The starting design was an antibody Fv modelled against a Rieske 2Fe-2S domain-containing protein from Euryarchaeota.

Target sequence: MREKIIGRIEDFPEGRGTGVKLGGLKIAVFNIDGKLYAIHDSCPHKHAPLHESGTNRYNSEKCGGTFLGEIDLELKMIKCPWHGLRFDLETGESPVLKRKIPVYNVVVREDGEVAVVV

Starting Fv: VH: QVQLQQSGPELVRPGASVKISCKASGYDFANDPMNWVKQRPGQGLEWIGWIDPYSGKTKYNEKFKGKATLTVDKSSSTAFMQLSSLTSEDSAVYFCATTIFHGMDYWGQGTTVTVSS VL: DIVMTQAAFSNPVTLGTSASISCRSSKSLLDSGGNIRLYWYLQRPGQSPQLLIYRLSNRYSGVPDRFSGSGSGTDFALRISRVEAEDVGVYYCGQDLRYIVTFGTGTKLELK

Backbone model:
Amino acid sequence: MREKIIGRIEDFPEGRGTGVKLGGLKIAVFNIDGKLYAIHDSCPHKHAPLHESGTNRYNSEKCGGTFLGEIDLELKMIKCPWHGLRFDLETGESPVLKRKIPVYNVVVREDGEVAVVV
Amino acid sequence: QVQLQQSGPELVRPGASVKISCKASGYDFANDPMNWVKQRPGQGLEWIGWIDPYSGKTKYNEKFKGKATLTVDKSSSTAFMQLSSLTSEDSAVYFCATTIFHGMDYWGQGTTVTVSS
Amino acid sequence: DIVMTQAAFSNPVTLGTSASISCRSSKSLLDSGGNIRLYWYLQRPGQSPQLLIYRLSNRYSGVPDRFSGSGSGTDFALRISRVEAEDVGVYYCGQDLRYIVTFGTGTKLELK
Repeated sequence: MREKIIGRIEDFPEGRGTGVKLGGLKIAVFNIDGKLYAIHDSCPHKHAPLHESGTNRYNSEKCGGTFLGEIDLELKMIKCPWHGLRFDLETGESPVLKRKIPVYNVVVREDGEVAVVV
Repeated sequence: QVQLQQSGPELVRPGASVKISCKASGYDFANDPMNWVKQRPGQGLEWIGWIDPYSGKTKYNEKFKGKATLTVDKSSSTAFMQLSSLTSEDSAVYFCATTIFHGMDYWGQGTTVTVSS
Repeated sequence: DIVMTQAAFSNPVTLGTSASISCRSSKSLLDSGGNIRLYWYLQRPGQSPQLLIYRLSNRYSGVPDRFSGSGSGTDFALRISRVEAEDVGVYYCGQDLRYIVTFGTGTKLELK
């Protein structure tokens, strides 16, 4: 396994997701209390960009009340912004779907560089 | 349709315990936390806590730590709240409520608990 | 804990006129995603609470457009235009910042 640099710690603000591309790989990074979590940036249900969890980006009229993505800081989970499916940031598991989202180990180096292990 | 069906009214003695249930249907029970809310007669709403059916994790209002215990049974899509060491202060209507889309957007019908000597 | 403050009663209103219900929080309700996590609930007599307004000003599905929410900082209001008899009940503001929920004490809307 190799470390691949994806940015600096300053590029990953707390309280929201950040989308990163590493070649063809789409990665969503979340900062919770200074710890970074990285998952594949595509919901396995309908391919929603999971880095948009915790934002109010979609019209509430589509689903009789919007499935807005949220960061669940207490549970270390995120909620898909399109359909409200939840995923564990440590395991990639969903309470509902049997498929896991790939998760990536994140390394924060002493100089502030951030890498994922792929 | 999303429905939260609560167990029937309870008449209990001081010092006893009671366990009330909230059966969910019309959505995937494991996906969303279940909240519990207390309302004493003629009074406002008090949040007791929530339980995440997936992980079993809970969060309690500090006022209810030691009073309320939240559990779930995923196989029956049912959430439970046990109230211990009952006093007259525990006489209330208790609601379960969940967040499917926003806030507490789905509520059970309420369970009346009456603590009488 | 974030304290939510409401008056116990609104001024009684005449059917078809407007009403305003105020709510104040002890702290900002702005989350890290830029949302103000302020909610309005109506409890009609003998019923469970129902969600009217989420995240400050958004009407929940099926809620009539005569209900509107507004506010800034720590001061919030629910406005009801053209009050109808079915609007009678107790209105609660609530917040869920950091997944800890608190409600205001409720404001009873009465008709003249």

Numbering runs sequentially along each chain, with binder residues marked VH or VL. All structures were predicted and all rankings computed from their interfaces; nothing was measured.

On the heavy-chain side, VH Asn31, Pro33 and Asp52 gathered around target Arg86, VH Asp32 paired with target Lys79, and CDR-H3 lay against target Thr66 to Leu68. On the light-chain side, VL Arg37 and Arg55 formed salt bridges with target Glu70, while CDR-L1 reached target Gly15.

The first variant, VH D52N, ranked lower than the starting design. In CDR-H2, the aspartate had rested against target Leu75 and formed a salt bridge with target Arg86. Asparagine keeps the shape without the charge, which may have mattered, but this variant could not be placed reliably enough to tell.

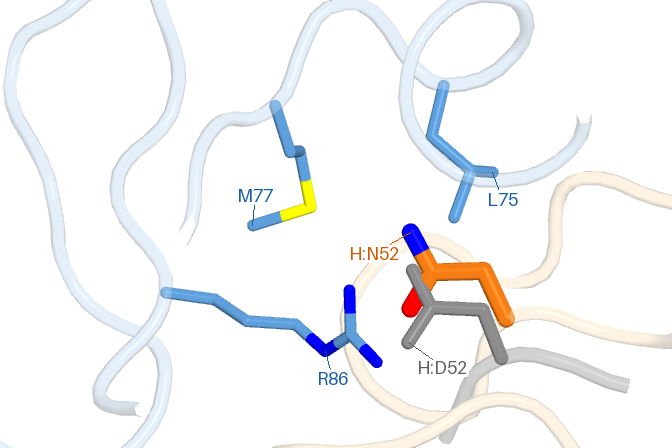
VH D52N near target Leu75, Met77 and Arg86, with the old side chain gray, the new one orange and target residues blue. Only one of the repeated predictions is pictured each time, with dashes for its possible hydrogen bonds; the discussion ignores those that don't recur across predictions.

VL N35I left the ranking essentially unchanged. This CDR-L1 asparagine only grazed target Gly54 and Asn56, and isoleucine brushed the same loop, including Thr55, just as lightly. Such glancing contact probably offered a hydrophobic side chain little to bury.

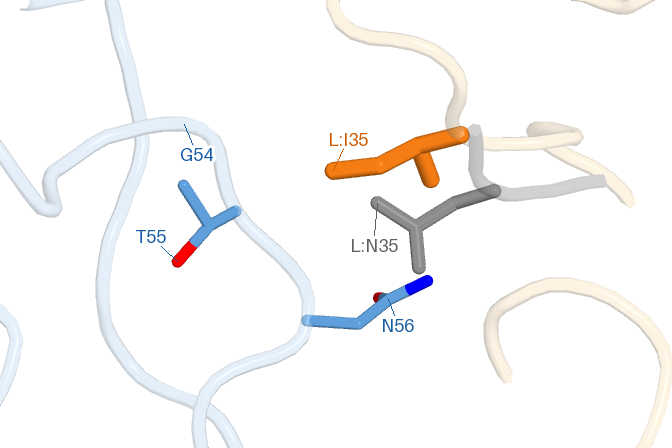
VL N35I beside target Gly54, Thr55 and Asn56.

VL Y99F, in CDR-L3, also ranked about level. Tyrosine had hydrogen-bonded to the backbone of target Ile71 and leaned on Asp72. Phenylalanine gave up that bond and lay against target Glu70 and Asp72, suggesting that the hydroxyl brought little net benefit.

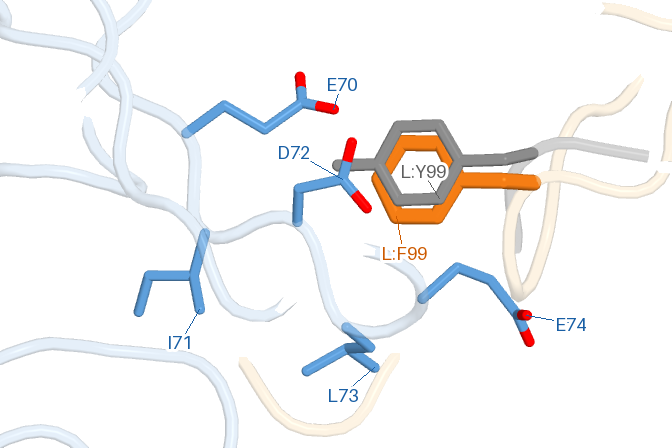
VL Y99F with target Glu70 through Glu74.

With VH H102R, the ranking again held steady. The CDR-H3 histidine had bonded to the backbone of target Thr66 and packed against Leu68. Arginine kept the packing, bonded instead to the backbone of target Leu68 and Gly69, and paired with Glu70, while VH Asn31 lost its packing against target Arg86. The gains and losses apparently cancelled.

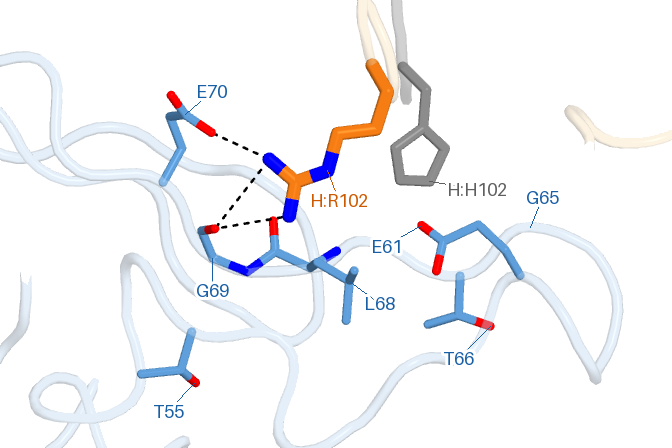
VH H102R with target Thr66, Leu68, Gly69 and Glu70.

VL S32G ranked higher and became the current lead. The CDR-L1 serine had hydrogen-bonded to the backbone of target Gly15, whereas glycine used its own backbone to bond to target Arg16. Glycine permits conformations that other residues resist, which may have let the loop settle more comfortably.

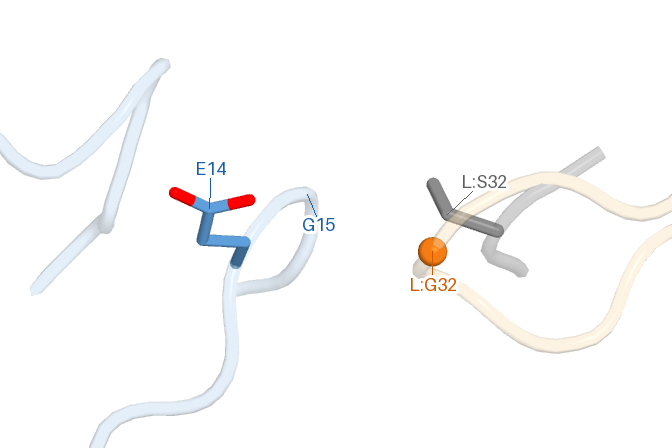
VL S32G near target Glu14 and Gly15.

Adding VH F101H produced a higher-ranking variant, which took over as the current lead. In the preceding model, this CDR-H3 phenylalanine made only faint contact with target Lys79; histidine packed against target Leu68. A smaller, more polar ring may have fitted this edge of the site better.

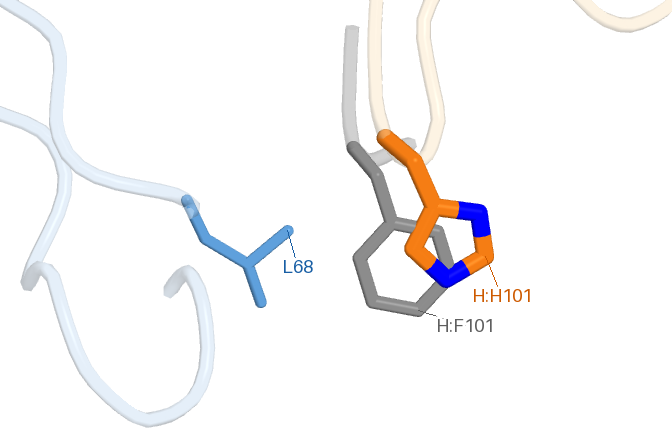
VH F101H beside target Leu68.

VL Y99S ranked far higher and was carried forward too. Tyrosine had by then been bonding to target Glu70 and pressing against Glu70 and Asp72. Serine scarcely reached target Asp72 and Glu74, while VH His102 gained packing against target Leu68. Since phenylalanine had made no difference, removing a bulky ring from this acidic stretch plausibly eased the fit elsewhere.

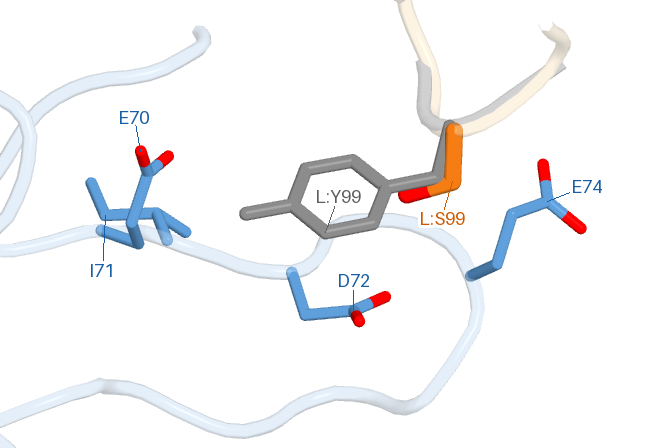
VL Y99S with target Glu70, Ile71, Asp72 and Glu74.

VH N31D fell far below the current lead. The CDR-H1 asparagine had hydrogen-bonded to the backbone of target Gly84 and Arg86. Aspartate gained a salt bridge to Arg86 but lost those side-chain bonds, probably because it cannot donate hydrogen bonds as an amide can. VH Ala30 picked up a backbone bond to target Arg86, but VL Gly32, Gly33 and Gly34 lost theirs to target Arg16 and Asn56.

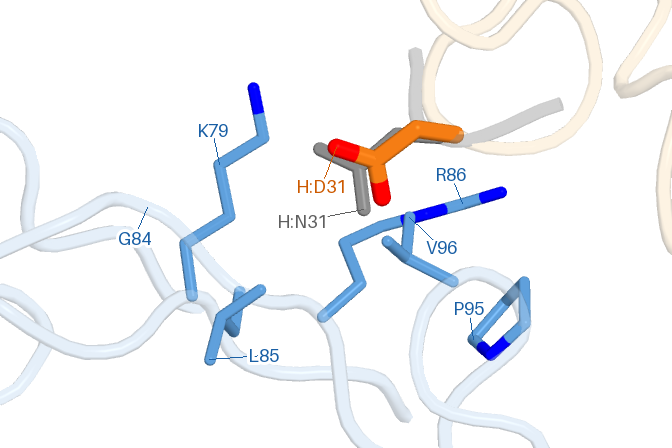
VH N31D with target Gly84, Leu85, Arg86 and Val96.

A lower ranking followed VL G32R. Arginine packed and formed a salt bridge with target Glu14, but glycine's bond to target Arg16 disappeared, as did the bonds from VL Gly33 and Gly34 to target Asn56. The new charge pair seemingly could not repay the disturbance to the loop.

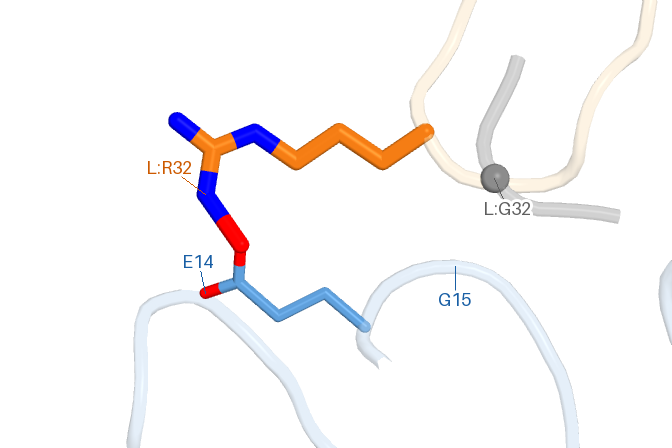
VL G32R near target Glu14 and Gly15.

VL Y54A made no appreciable difference to the ranking. This framework tyrosine only skimmed target Thr66 and Leu68, and alanine made no lasting contact, so the ring appeared dispensable at the interface.

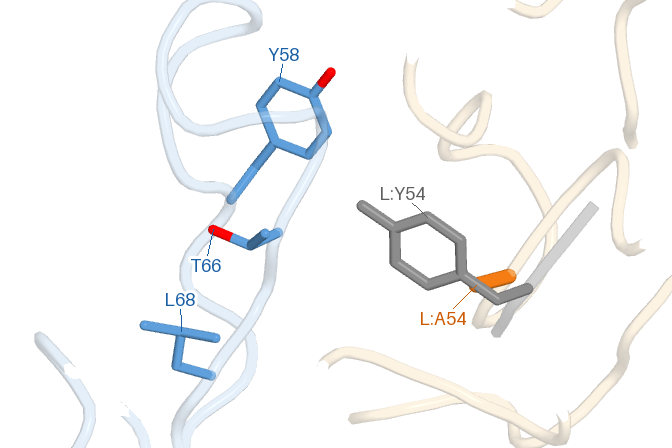
VL Y54A with target Tyr58, Thr66 and Leu68.

The VL G33R variant ranked lower. This CDR-L1 glycine had bonded backbone to backbone with target Asn56. Arginine packed against target Arg16, Gly54, Thr55 and Ile71 and bonded to the backbone of Gly17, while VH His101 gained contact with target Thr66. However, the edit put positive charge beside target Arg16, and VL Gly32, Gly34 and Asn35 lost their holds on target Arg16 and Asn56. Repulsion and a displaced loop likely outweighed the added packing.

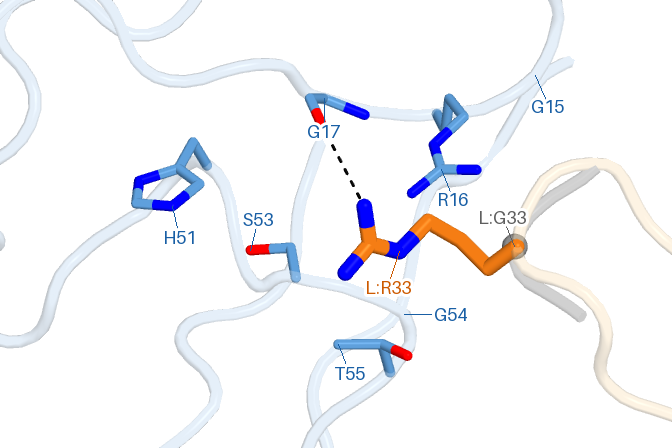
VL G33R among target Gly15, Arg16, Gly17, Gly54 and Thr55.

VH D32N, in CDR-H1, ranked on a par with the current lead. Its salt bridge to target Lys79 became a hydrogen bond, and VH Ile100 lost a backbone bond to the same lysine. A neutral polar partner appeared sufficient here.

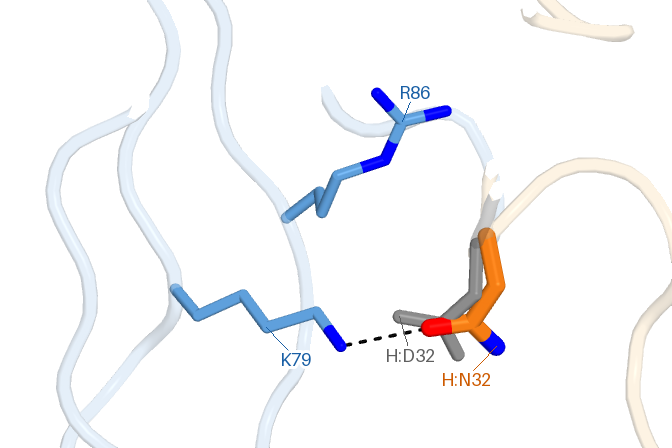
VH D32N with target Lys79 and Arg86.

VL R98G dropped far down the ranking. The CDR-L3 arginine had formed salt bridges with target Asp33 and Glu74 and packed against Leu73, none of which glycine replaced. VL Gly34 and Asn35 also let go of target Asn56, suggesting that the arginine helped anchor the wider light-chain contact.

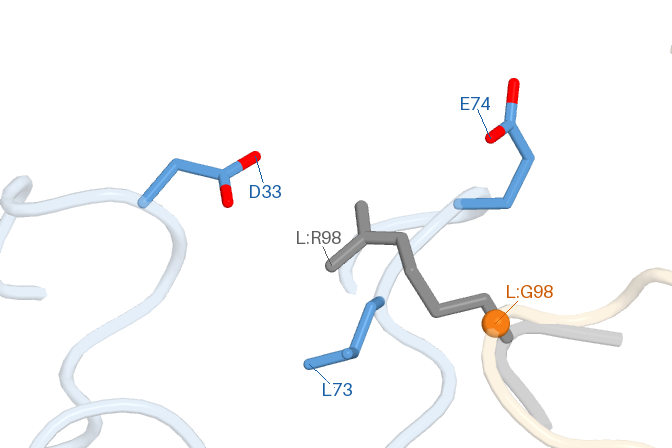
VL R98G with target Asp33, Leu73 and Glu74.

The reversion VL G32S ranked far lower. Serine rested against target Glu14 without glycine's bond to Arg16. VL Gly33 lost its bond to target Asn56, and VL Arg55 its bond to the backbone of target Gly69. As with arginine, a side chain here seemed to unsettle the loop.

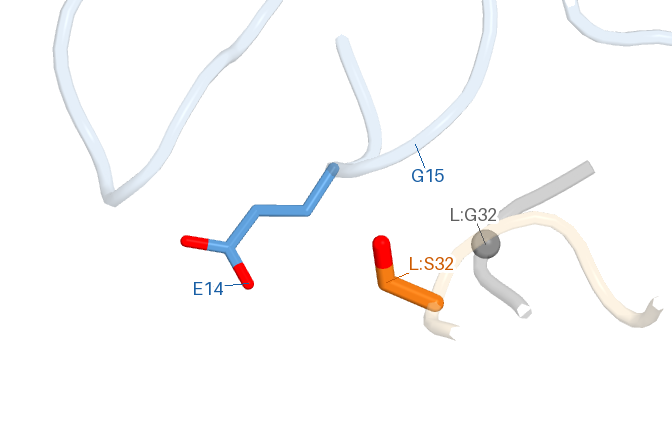
VL G32S near target Glu14 and Gly15.

The best design overall combined VL S32G, VH F101H and VL Y99S. It ranked far higher than the start, and its interface was predicted with confidence.

Final Fv: VH: QVQLQQSGPELVRPGASVKISCKASGYDFANDPMNWVKQRPGQGLEWIGWIDPYSGKTKYNEKFKGKATLTVDKSSSTAFMQLSSLTSEDSAVYFCATTIHHGMDYWGQGTTVTVSS VL: DIVMTQAAFSNPVTLGTSASISCRSSKSLLDGGGNIRLYWYLQRPGQSPQLLIYRLSNRYSGVPDRFSGSGSGTDFALRISRVEAEDVGVYYCGQDLRSIVTFGTGTKLELK

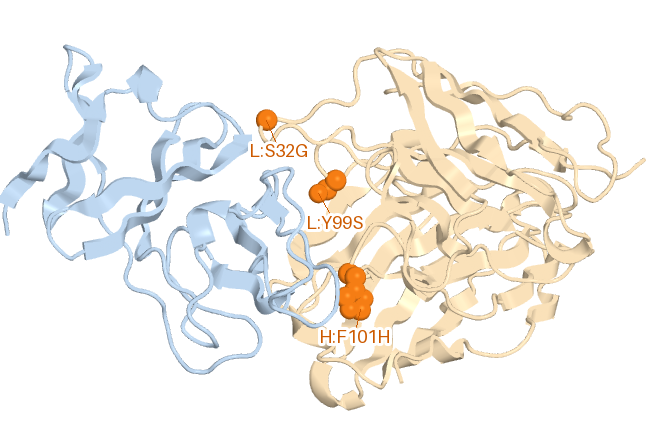
The final complex, with the target pale blue, the binder pale orange and side chains that differ from the start as orange spheres.

For this target, the predictions favored glycine at VL 32 and 33, letting the CDR-L1 backbone meet target Arg16 and Asn56. They favored a long, positive side chain at VL 98 for target Asp33 and Glu74, and a small one, serine, next door at VL 99. VL Arg37 and Arg55 remained paired with target Glu70, though neither was varied.

In the heavy chain, they favored a hydrogen-bond-donating amide at VH 31 for the backbone of target Gly84 and Arg86, and histidine over phenylalanine at VH 101, near target Phe67 and Leu68. Aspartate was preferred at VH 52, although its salt bridge was absent from the final model. VH 32 and 102 and VL 35 and 54 tolerated the substitutions tried. The edits to avoid were those that removed the VL 98 anchor or gained side-chain contacts, even salt bridges, at the expense of the CDR-L1 backbone bonds.